The starting design is a 67-residue minibinder set against putative echinoidin isoform X1, a protein from sea cucumbers of the Aspidochirotida. All structures and effects on binding described here are inferred by computation, not observed.

Target sequence: MKLWWLAITCLYLNGLIKAIPLSNEGSLSSRCVPGWTFWGSHCYRFFSNHQMEWFDAERFCNQFGTIYEGAEDQLAHLVSIHSELENMFVRSLWEGVSETIHGHRRNCWIGLNDVRKEGDFVWSDRTTYDYFRWKIQQPNNKGGHQNCVALSDADSGTFMGGSWDDGRCTLVLPFMCKMLPVYIAPPR

Starting binder sequence: MESLFNGYGNMTLELARNIIDNVLKNVPDLTEEQVKEILAEFKEALPPEDYEEFKKEFLEKLEKRDQ

In silico complex, binder last:
């Protein structure tokens, strides 16, 4: 059938659909599995009831992901953050779920680390380190073993006093994962 | 195909309100471009009726802060 041939040729668009910004029409809003929150063309989940060392948390995130034909699987990772708006979203999600002790929250692992080389911070999902929001006087690598980064409740103040704090990777903390959404074709 | 999308997560209006409260508390000088970016992101994340309510509330809160 000629219609099927045209549809198959146009459905070569799996790559094209991924290249089209999800914000193009605002019609593709439900793109995450239950328990994950869609924002900024990604899905996020804070795991408040799971507490792990940084590497175990990263491996736990890696159990989730989106499978794409003809491409490497896109695993979930500990969250990466690339703008002030994304930082406010991630922080709000963490704060909204984690409020369990009066005025104090457990820190939350994110994907930033300098495990490979001290002072050379990278995201575990290998996206560019192009935005930062360190807490005042951080990172400080206190004791020489603080190579992993968490969201911290200690500072709401200024750009100078960001929300990120370095810590020992062996601390057992809750954590947040980020992954690509499930593919949803645009409405016809 | 519809079963693949069953249970796809949505942002709630409550979460959207919390995000904006944090933005307005922690980001003192929003530019017109930043406001447009915020509206575009939430238009994508929220159902249309919730987006319209969110937009109205956000712009009202922004106006009050600037007084």

The binder sits on the target through two helices and their neighboring loops. Its first helix follows a helical stretch of the target, placing L15 against target S92 and L93, I19 against F89 and S92, and V23 and N26 against M88. Binder N22 hydrogen-bonds to target S92 and E95, and V27, just past the helix, meets target E84.

From the second helix, I38 reaches target L85, while E41 and E44 rest on the target's strand residues W39 and F38, respectively. In the binder's N-terminal loop, N10 hydrogen-bonds to target S30, and M11 lies among target T37, W39 and F89. This design is the first reference, meaning the best design so far, from which each variant is made and against which it is judged.

The variant with F5→Y and Y8→W is computed to be about neutral, and the reference is unchanged. Both positions lie in the N-terminal loop. F5 has no consistent partner, and tyrosine there only grazes target R31 and I184. Y8 brushes target S30 and C32, whereas the broader tryptophan ring settles against R31 and C32 as the binder shifts. The closer contact brings no clear predicted benefit.

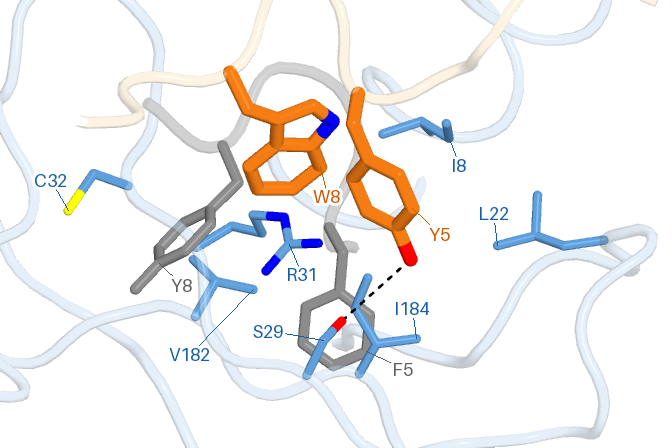
F5→Y and Y8→W near target S29, R31, C32 and I184, with the old binder laid onto the new pose, old side chains in gray, new ones in orange and target residues in blue. These views use one predicted model apiece and draw its polar contacts as dashes; the discussion ignores those that don't recur across predictions.

Combining Y8→F with L15→I is computed to be unfavorable. Position 8 loses its hydroxyl near target S30 and C32, and the first-helix leucine that covers target S92 and L93 becomes branched next to the backbone. The variant cannot be placed reliably, so its contacts are unknown. Isoleucine may fit that surface less well than leucine, but either substitution could be responsible.

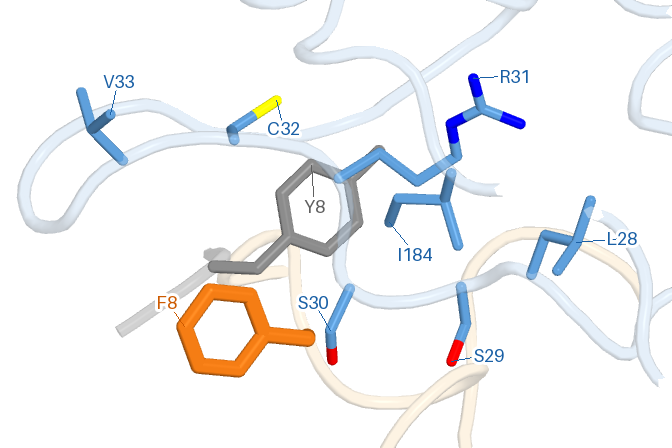
Y8→F, with the variant laid onto the reference pose beside target S30, R31, C32 and I184.

On its own, I19→R is computed to be strongly unfavorable. In the reference, this first-helix isoleucine lies against target F89 and S92; with arginine, no dependable binding arrangement emerges. The likely cause is that a long, charged side chain enters a largely nonpolar patch, where it would have to shed water without a nearby opposite charge to compensate.

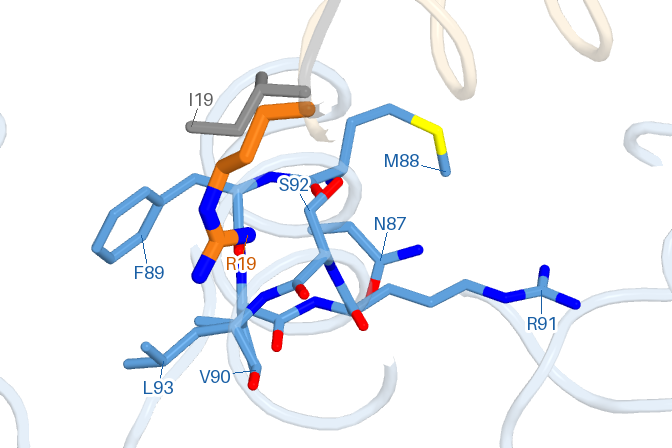
I19→R, superimposed on the reference pose among target M88, F89, R91 and S92.

The pair L4→A and L15→V is computed to be unfavorable. Binder L4, in the N-terminal loop, has no lasting contact in the reference, while L15 rests on target S92 and L93. The variant's position on the target is uncertain. Valine is shorter than leucine and less suited to a helix, which makes position 15 a plausible cause, though an effect of alanine at position 4 cannot be excluded.

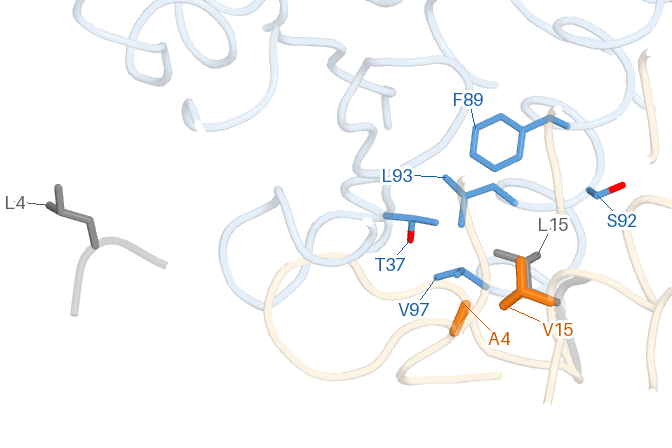
L4→A and L15→V, overlaid on the reference pose with target T37, F89, S92, L93 and V97.

With N10→R and F42→L, the computed effect is unfavorable. The first substitution replaces the loop amide that hydrogen-bonds to target S30, and the second removes a second-helix ring in light contact with target W39. No trustworthy pose shows what the new side chains do. Arginine may be too long to reproduce the hydrogen bond, or the phenylalanine may help support the binder's fold.

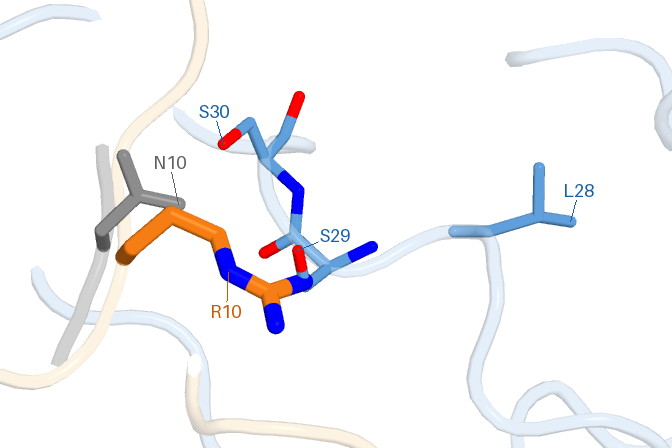
N10→R, with the variant placed on the reference pose near target L28, S29 and S30.

A variant carrying L15→D and I19→L is computed to be unfavorable, so the starting design remains the reference. The original residues sit a helical turn apart and together cover target F89, S92 and L93, and the variant has no well-defined placement. A carboxylate beside target L93 seems the harsher change, since leucine keeps position 19 nonpolar, but the two effects are not separated.

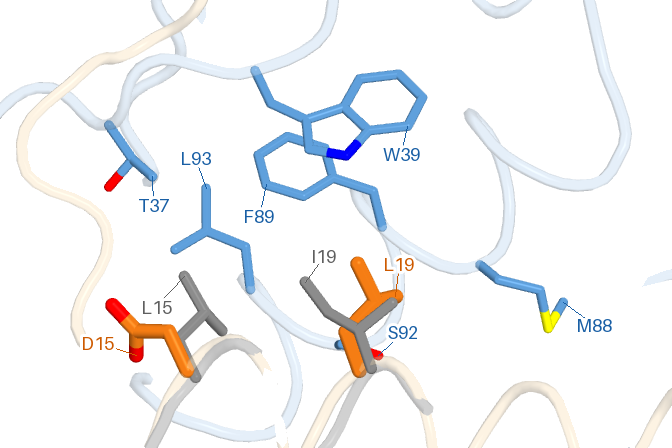
L15→D and I19→L, laid onto the reference pose with target W39, M88, F89, S92 and L93.

The single substitution L46→M is computed to be favorable, and this variant becomes the reference. Position 46 lies in the loop after the second helix, and neither leucine nor methionine keeps a contact with the target. The binder shifts, however, and its N10 gains hydrogen bonds to the backbone of target W36 and F38. Local contacts do not explain the gain; the more flexible methionine may act indirectly through the binder's own packing.

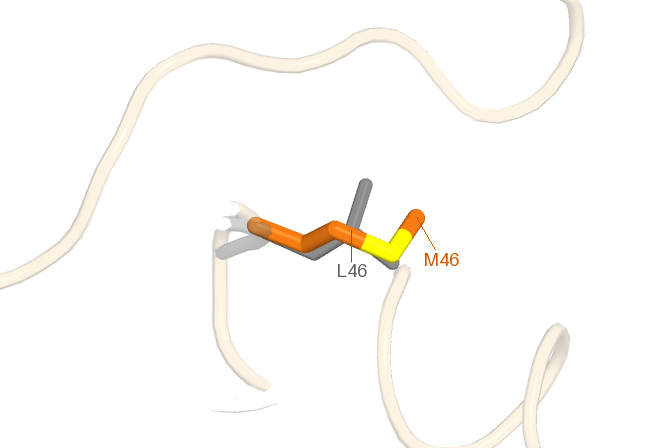
L46→M, with the old binder laid onto the new pose and no target residue close enough to draw.

Together, F5→L and N10→A are computed to be unfavorable. In the current reference, binder F5 lies against target L11, and N10 makes the backbone hydrogen bonds just described. Alanine has no side-chain group that can form such bonds, and leucine offers less surface than phenylalanine. Either change could loosen the N-terminal loop's hold, although the variant's pose is too uncertain to confirm this.

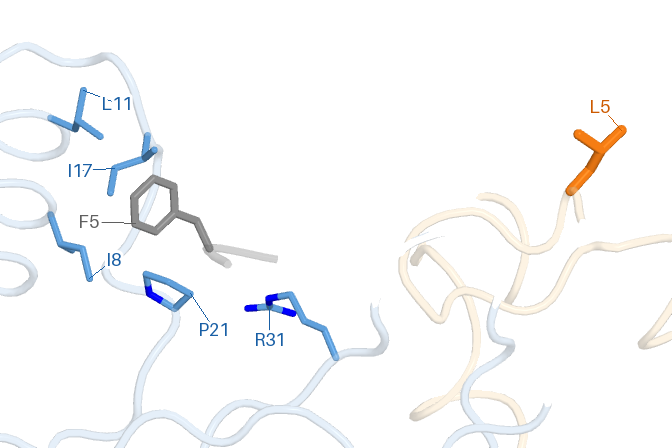
F5→L, superimposed on the reference pose near target I8, L11, I17, P21 and R31.

For G9→I with E41→W, the computed result is strongly unfavorable. Binder G9 sits in the loop at the edge of target F38, and E41 lies across target W39 and L85. Both replacements add considerable bulk, and no reliable complex is predicted. Isoleucine may prevent a backbone shape that glycine allows, or tryptophan may crowd target W39.

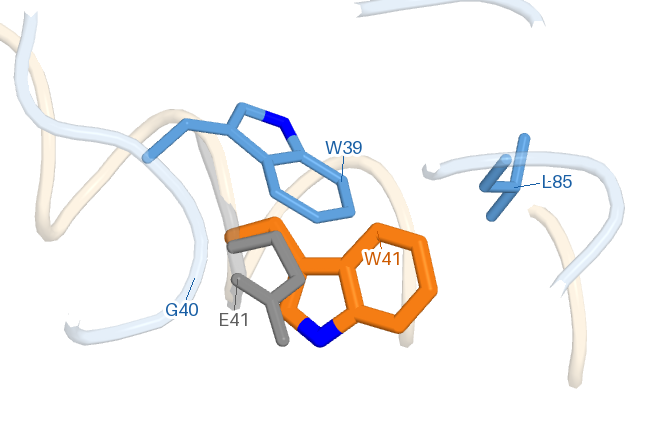
E41→W beside target W39, G40 and L85.

Introducing N22→L and V27→F is computed to be strongly favorable, and both are carried into the new reference. Binder N22 touches target M88 and hydrogen-bonds to S92; leucine gives up that bond and lies against M88 and R91. V27 has no steady partner in the outgoing reference, whereas phenylalanine reaches target E84 and M88.

The binder also repositions. Its L4 meets target P187 and its Y8 meets R31 and I184, while N10 loses its bonds to the W36 and F38 backbone. Surrounding target M88 with nonpolar side chains is a reasonable explanation for the gain, but the credit cannot be divided between the substitutions or separated from the new loop contacts.

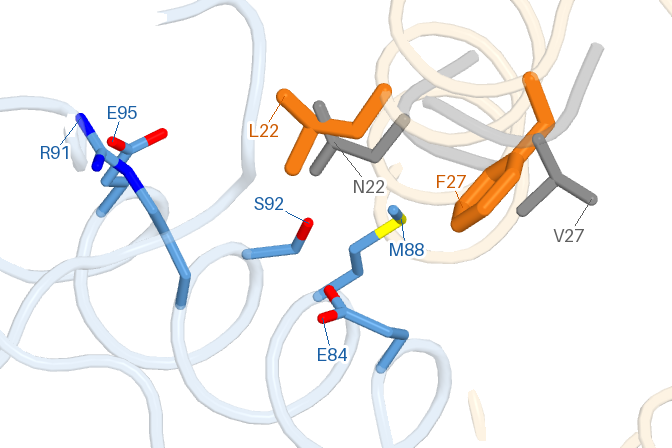
N22→L and V27→F with target E84, M88, R91, S92 and E95.

On this reference, I19→F is computed to be unfavorable and is not kept. Isoleucine contacts target F89, and the larger ring extends to M88 and S92 as well, but the whole binder moves. Its N10 regains the bonds to target W36 and F38 and its M11 meets T37, while L4 and Y8 lose their contacts with target P187, R31 and I184. The ring seems to fit here only at the cost of a less favorable overall placement.

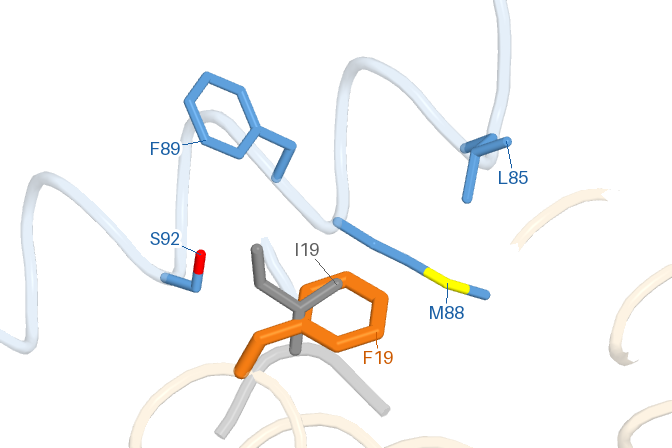
I19→F among target L85, M88, F89 and S92.

The combination of N18→R and E41→M is computed to be favorable and becomes the reference. On the first helix, N18 only skims target S92, whereas arginine reaches far enough to form a salt bridge with target E95 and touch G96. On the second helix, methionine keeps the glutamate's contact with target W39 and adds L85, presenting a flexible, uncharged chain to a nonpolar surface. Both changes make chemical sense, and neither is tested alone.

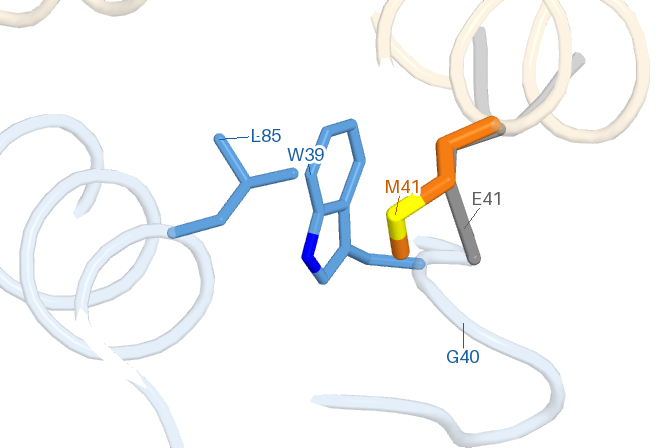
E41→M beside target W39, G40 and L85.

Applied to the reference that now carries R18 and M41, I19→F is computed to be strongly unfavorable. The ring adds target M88 to the existing contact with F89, and the pose again moves. Binder N26 gains target M88 and I38 gains L85, while K25 leaves target M160. These exchanges do not readily explain so large a loss, though the movement suggests that the ring is hard to accommodate in this setting.

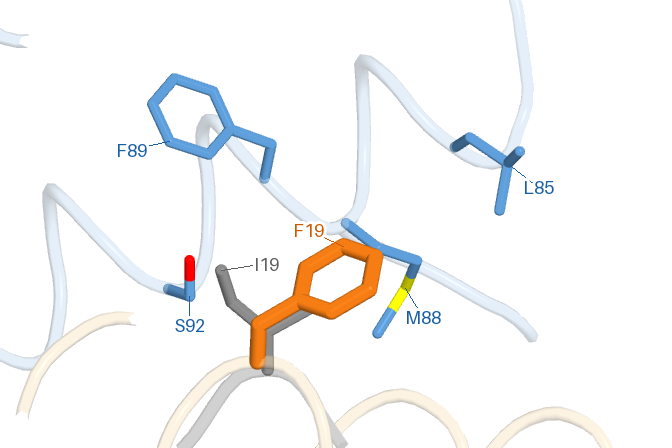
I19→F with target L85, M88, F89 and S92.

The substitution A45→R is computed to be strongly unfavorable. This second-helix alanine rests its methyl group on target F38, and the arginine variant finds no convincing placement. The helix probably approaches the aromatic ring too closely to leave room for a long, charged side chain.

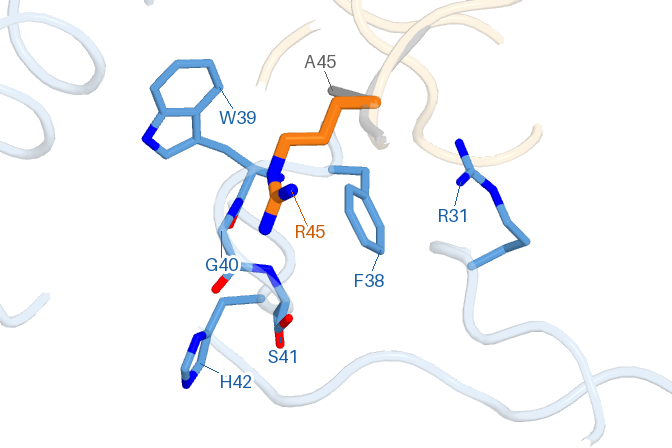
A45→R, overlaid on the reference pose near target R31, F38, W39 and H42.

When I19→F is paired with I20→G, the computed effect is favorable, and the variant becomes the reference. Where isoleucine meets target F89, the phenylalanine now nestles among W39, L85, M88, F89 and S92. Binder N26 gains contact with target M88, and R18 loses its salt bridge with target E95.

Position 20 makes no steady target contact as either isoleucine or glycine, yet it is all that distinguishes this variant from I19→F alone on the same reference. Glycine is therefore what turns the predicted loss with F19 into a gain. Removing the neighboring side chain may let the first helix adjust so that the ring seats without displacing the binder. Whether G20 would help without F19 is unknown.

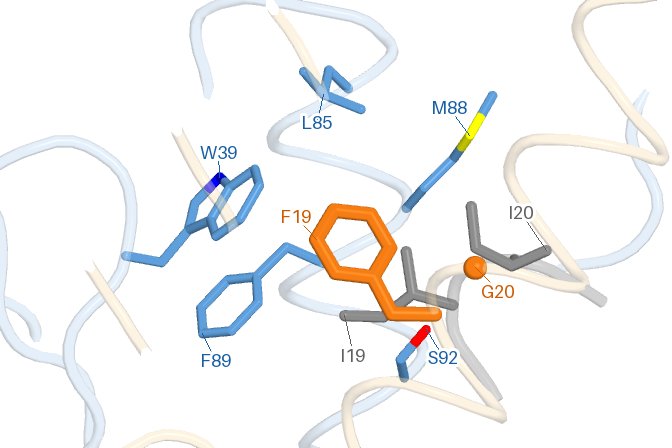
I19→F and I20→G with target W39, L85, M88, F89 and S92.

This variant is the best design overall. It carries N18→R, I19→F, I20→G, N22→L, V27→F, E41→M and L46→M, and it is computed to be far more favorable than the start, with a confidently predicted interface.

Final binder sequence: MESLFNGYGNMTLELARRFGDLVLKNFPDLTEEQVKEILAMFKEAMPPEDYEEFKKEFLEKLEKRDQ

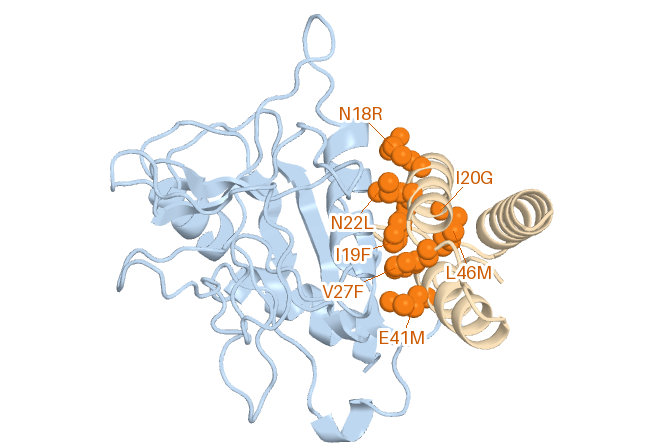
The whole final complex, with the target in pale blue, the binder in pale orange and the side chains that differ from the start as orange spheres.

The predictions favor a binder that covers target W39, L85, M88, F89 and L93 with well-fitted nonpolar side chains. Binder M11, L15, F19, L22 and F27 supply most of that cover, with the ring at 19 favored only alongside glycine at 20. On the second helix, the preferred arrangement puts a flexible M41 and an aromatic F42 on target W39 and a small A45 on F38. In the N-terminal loop, binder F5 and Y8 lay their rings against target R31, and the backbone of G9 hydrogen-bonds to that of target C32 and F38. The side-chain bonds to target S92 and E95 appear expendable, since both are lost in improving variants.

The clearest things to avoid are arginine at binder position 19 or 45, and F19 beside an unchanged I20. Replacing L15 or N10, or introducing isoleucine at 9 or tryptophan at 41, also accompanies predicted losses, though that evidence comes only from paired substitutions. Positions 20 and 46 show that residues with no steady target contact can still change how well a design is predicted to bind.